The target was the archaeal ribosomal protein eL8/eL30/eS12/Gadd45 domain-containing protein, or possibly one domain of it.

Target sequence: MEAKTETVAKIKKLIEDEKIVLGTNVTLKELKKGNLSKVYLSSNVPASVKEDIEHYAKIADVEVVVTQLTNEDFGVICKKSFLISVSGQKK

Starting nanobody, numbered sequentially along the chain: QVQLQESGGGLVQPGGSLRLSCAASGTDVGKSVLGWYRQAPGKERELVASIFLRGGTDYAESVEGRFTISRDNVKNTLYLQMNSLKPEDTAMYYCRDFVSDSWGQGTQVTVSS

Computed backbone of the complex, before any changes:
Amino acid sequence: MEAKTETVAKIKKLIEDEKIVLGTNVTLKELKKGNLSKVYLSSNVPASVKEDIEHYAKIADVEVVVTQLTNEDFGVICKKSFLISVSGQKK
Amino acid sequence: QVQLQESGGGLVQPGGSLRLSCAASGTDVGKSVLGWYRQAPGKERELVASIFLRGGTDYAESVEGRFTISRDNVKNTLYLQMNSLKPEDTAMYYCRDFVSDSWGQGTQVTVSS
């Protein structure tokens, strides 16, 4: 899976625009509701989480991007004190 | 307060090389996610290189294999080594700290014969 350097820039833009949800459980919930246009995964996302996300994203016809960002990278760029393996772009 | 100051730009012939520097204060380049953007006249800024917390790097397709992003944690400085420069690399180059959302003021790179 390839991640482009523009992924960091896209995520920061989504944060500024308040168009991002953060965290596995929230992302799955919004994905099942049909509220997301894309899902981003950390490079070190657990396999079971990736499988769950991919399953529901396929049902919802939502693209899943595995990024070069670790869950640490996601946490710091989102200014959170916790690690973030999954985030979603709101429609 | 985070401050970023770029330097190292200039006029260079096609095929030449430059190394840009971004001196940082108020942030630790070794514990941040950083990148280099460029903005050519009449175009939007584009991210061309990124370096992540653990030292992994990524590049825009247009510069991959020619540009190298790096950092020196002792000097608290981010670098962009630019080789095999082309006229289309002409732009104002900016460093950005993605944690603080800080930008430098930019350094001009002009590639012309």

All structures and changes in binding reported here were predicted, not measured.

In the first round, the nanobody substitutions V33T and S50G together seemed to diminish predicted affinity sharply. V33, in CDR1, had packed against target D73 and I77, while S50, in CDR2, had no stable contact. The variant could not be placed reliably on the target. Threonine's hydroxyl may have been unwelcome beside nonpolar I77, but the two effects were not separated.

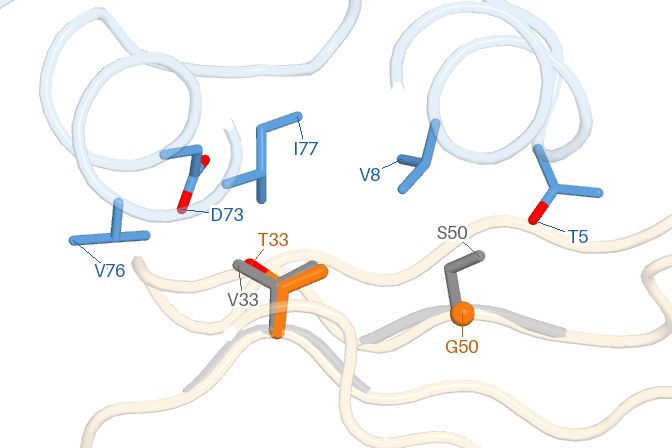
V33T and S50G on the parent pose near target T5, D73 and I77, with old side chains gray, new ones orange and target residues blue. Only one of the repeated predictions is pictured each time, with dashes for its possible hydrogen bonds; only those that persist from model to model count as bonds in the text.

Introduced into the parent sequence, R54N, D58F and F98M produced a large loss in predicted binding. In CDR2, R54 had formed a salt bridge with target E72 and D58 had rested against target K4. F98, in CDR3, had contacted target V8 and K12. No credible complex emerged, possibly because two charges facing oppositely charged partners were removed.

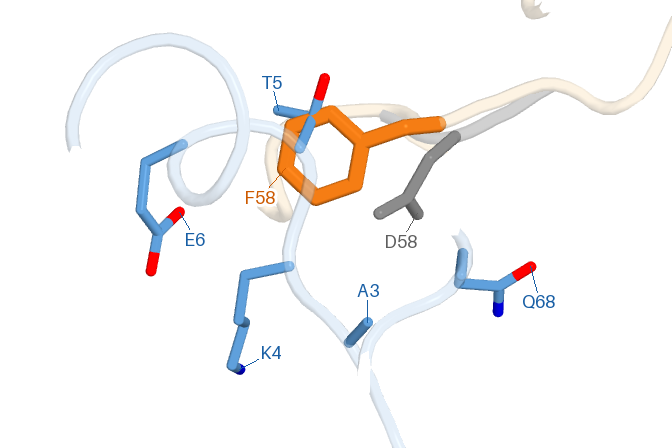
D58F on the parent pose near target A3, K4 and T5.

With F52I and D101N, the modelled hold on the target became much looser. The F52 ring in CDR2 had lain against target V8, L69 and D73, and D101 in CDR3 had paired with target K12 and K79. Isoleucine offers less surface and asparagine lacks the charge, so either could account for the uncertain binding mode that resulted.

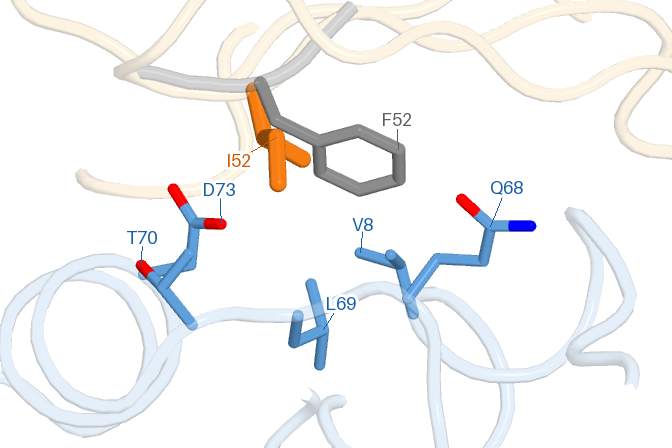
F52I on the parent pose near target V8, L69 and D73.

The binder bearing L53K was predicted to underperform the parent sequence by a wide margin. L53, in CDR2, had packed along target E72, D73 and V76, with a backbone hydrogen bond to D73. Despite the nearby acids, lysine gave no dependable pose, suggesting that nonpolar packing mattered more here than complementary charge.

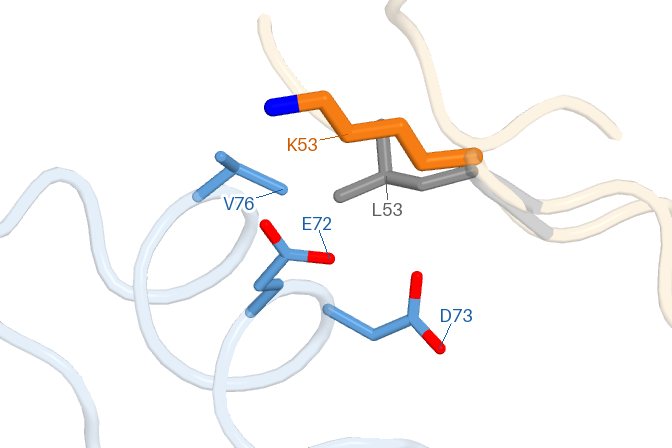
L53K on the parent pose near target E72, D73 and V76.

For V33R, the predicted outcome was a large loss of affinity, and the binder's orientation was left unresolved. Arginine might in principle have paired with target D73, but it was probably too long and polar for the space valine filled against target I77.

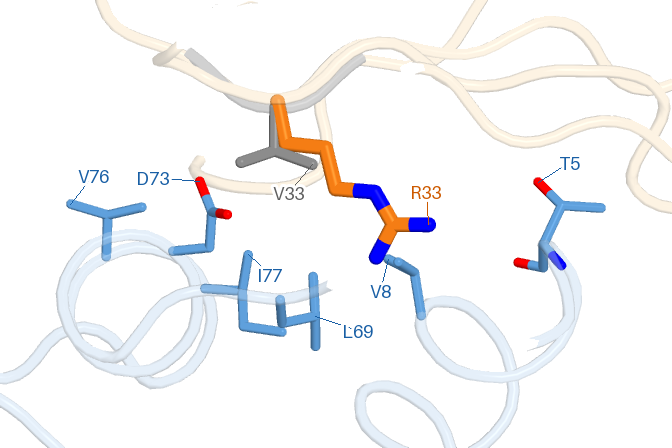
V33R on the parent pose near target D73, V76 and I77.

Applied to the parent sequence, L53N, R54N and S100D strongly disfavored binding in the model. They removed the leucine that packed on target V76 and the charge that paired with target E72, while S100, in CDR3, had only grazed target K79. No reliable complex was obtained, and the CDR2 changes seemed the likelier cause.

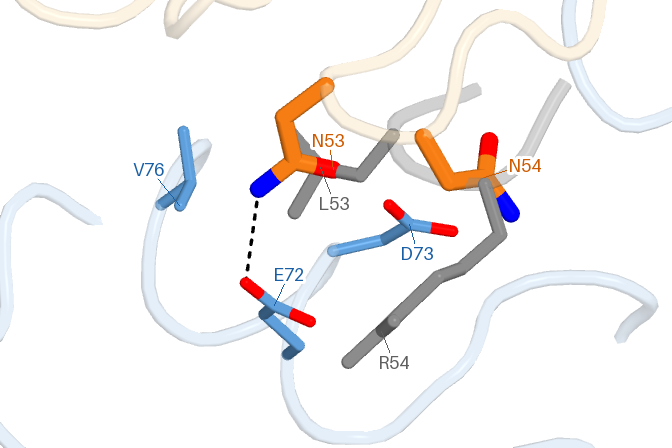
L53N and R54N near target E72, D73 and V76.

R54H, D58F and D101Y appeared to reduce computed affinity greatly. Largely uncharged rings replaced the residues that had faced target E72, K4, and K12 with K79, respectively. The variant found no well-defined position, plausibly through lost charge pairing or added bulk.

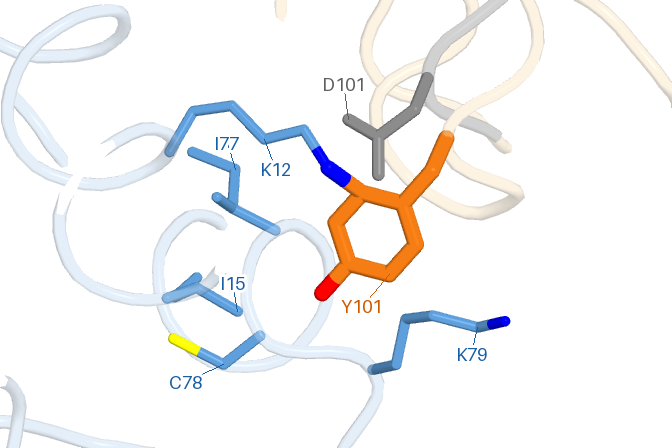
D101Y near target K12, I77 and K79.

Introducing S32T, Y59E and V99H produced a gain in predicted binding. V99, in CDR3, had packed on target V76 alone; histidine kept that contact, hydrogen-bonded to the V76 backbone and reached target K79. In CDR1, T32 newly brushed target V76, while CDR2 position 59 remained marginal to target T5. Binder V33, framework L47 and F52 also gained packing, though L53 lost some. H99 offered the clearest explanation but was not tested alone. This variant became the parent sequence.

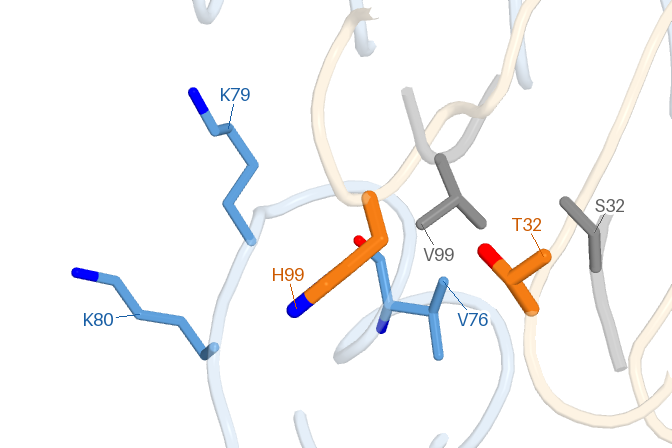
V99H and S32T near target V76, K79 and K80.

After S50R and F52L, the predicted grip on the target was far weaker. In this parent, S50 hydrogen-bonded to target T5, and F52 spanned target K4, V8, L69 and D73. No trustworthy pose remained. Arginine may have crowded the interface, or leucine may have covered too little of the surface beneath the ring.

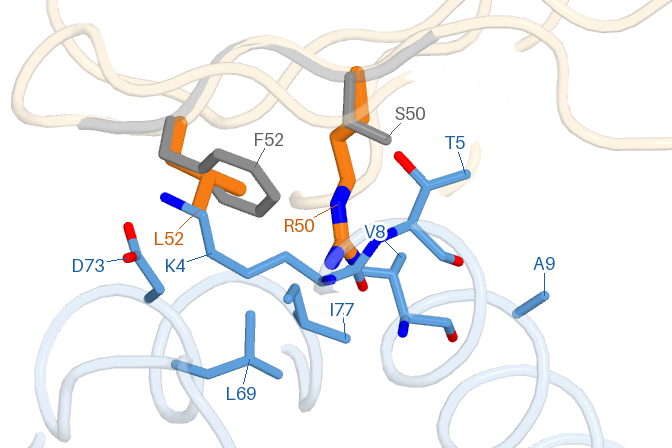
F52L and S50R on the parent pose near target T5, V8, L69 and D73.

The binder bearing D58F and D101I fell far below the parent sequence in predicted binding. D58 had packed on target K4 and hydrogen-bonded to target T5, and D101 had formed salt bridges with target K12 and K79. Hydrophobic side chains can make neither polar interaction, which may explain why the variant could not be positioned with confidence.

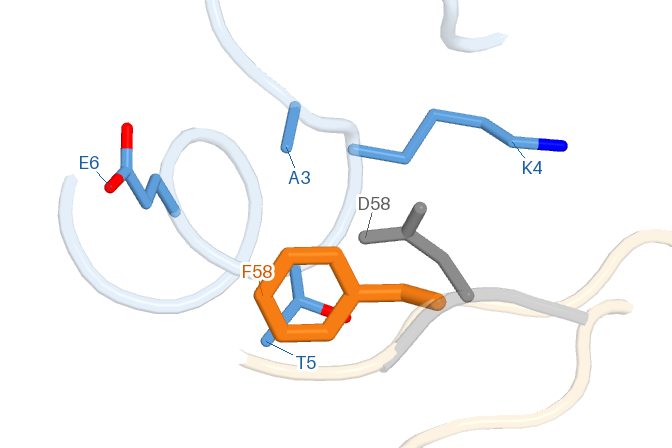
D58F on the parent pose near target A3, K4 and T5.

For E59D, the prediction was essentially no change in affinity. Both acids only skimmed target T5, consistent with a peripheral position. Binder F98 lost its backbone hydrogen bond and H99 its packing, without evident cost. The parent sequence was retained.

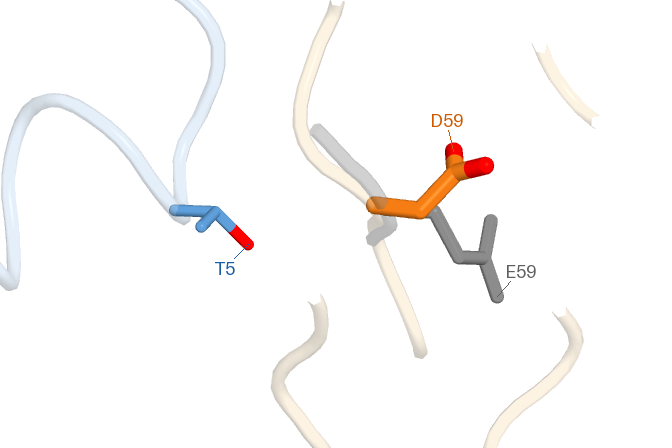
E59D near target T5.

Applied to the parent sequence, D28I and S50G favored predicted binding. Position 28, in CDR1, had no lasting contact before or after, and glycine gave up the serine's hydrogen bond to target T5. Binder R54 gained packing on target T70, but V33, D58 and F98 each lost an interaction, so the contacts did not explain the gain. Both substitutions were carried forward. The tolerance of glycine here pointed to V33T as the problem in the first round, although the backgrounds differed.

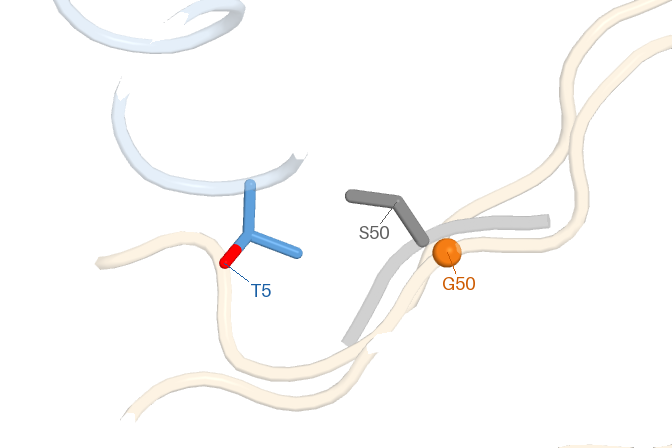
S50G near target T5.

F52N, R96G and D101N seemed to lower modelled affinity severely, leaving no convincing complex. R96, in CDR3, had originally paired with target E16 but now lay near the like charge of target K12. Any relief from removing it was presumably outweighed by losing the F52 ring, the D101 salt bridge to target K79, or both.

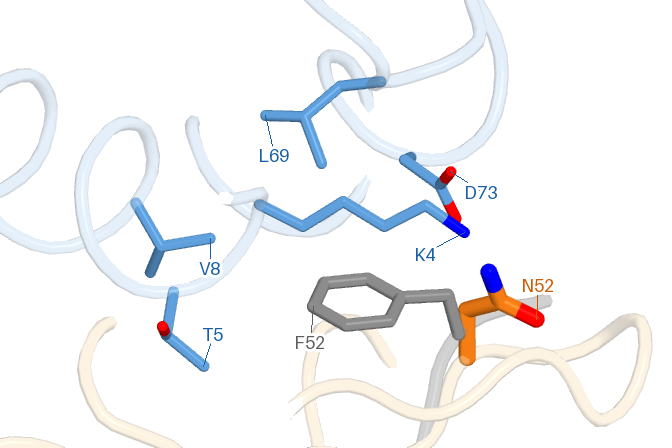
F52N on the parent pose near target V8, L69 and D73.

Introduced alone, F98L produced a gain in predicted binding. Leucine kept the packing on target V8 and K12 and restored the backbone hydrogen bond to K12. Binder V33 regained target I77, and H99 recovered its packing and hydrogen bond at target V76, though D101 lost packing on target K79. The smaller side chain may have let CDR3 settle more closely. This variant became the parent sequence.

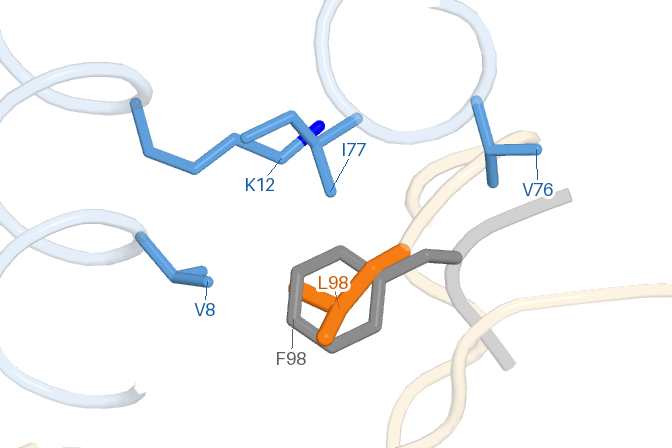
F98L near target V8, K12, V76 and I77.

With L53N, the computed hold on the target loosened greatly. The backbone hydrogen bond to target D73 survived, but packing on target E72 and V76 disappeared. Together with L53K, this suggested that the position needed a hydrophobic side chain.

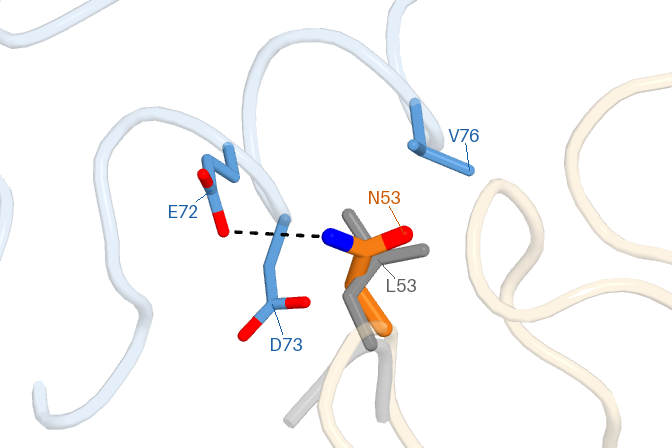
L53N near target E72, D73 and V76.

The binder bearing D58P and R96S was predicted to perform far worse than the parent sequence. Proline packed on target A3, K4 and T5 but lacked the aspartate's hydrogen bonds to K4 and T5, while S96 made no stable contact. Binder L47, A60 and E61 gained polar interactions, whereas F52 and L53 lost packing on target K4 and V76, respectively. The lost hydrogen bonds were a plausible cause, although R96S may have contributed.

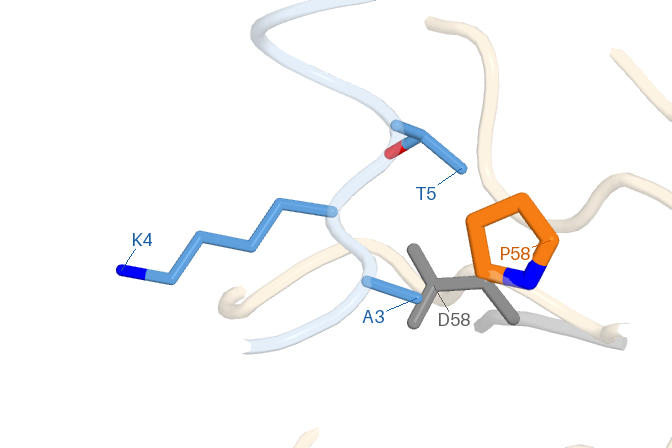
D58P near target A3, K4 and T5.

The best design overall carried D28I, S32T, S50G, Y59E, F98L and V99H. It had a confidently modelled interface and was predicted to bind far better than the starting nanobody.

Final sequence: QVQLQESGGGLVQPGGSLRLSCAASGTIVGKTVLGWYRQAPGKERELVAGIFLRGGTDEAESVEGRFTISRDNVKNTLYLQMNSLKPEDTAMYYCRDLHSDSWGQGTQVTVSS

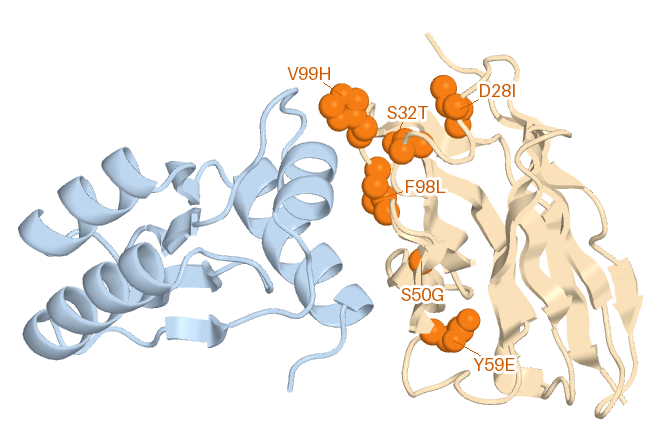
The final complex, with the target pale blue, the binder pale orange and side chains differing from the start as orange spheres.

The predictions favored nonpolar packing across the target helices bearing V8, V76 and I77. On the binder, this meant a compact valine at 33, leucine at 47, phenylalanine at 52, leucine at 53, and leucine over phenylalanine at 98. Polar groups flanked this core: R54 paired with target E72, D58 hydrogen-bonded to target K4 and T5, H99 bonded to the target V76 backbone, and D101 paired with target K12 and K79. Position 50 accepted glycine, and position 59 accepted either acid.

The clearest changes to avoid were polar or charged residues at 53 and arginine at 33, even with target acids nearby. Every variant that replaced F52, R54, D58, R96 or D101 also fared much worse, though always alongside other substitutions, so the predictions favored keeping these residues without establishing the contribution of each.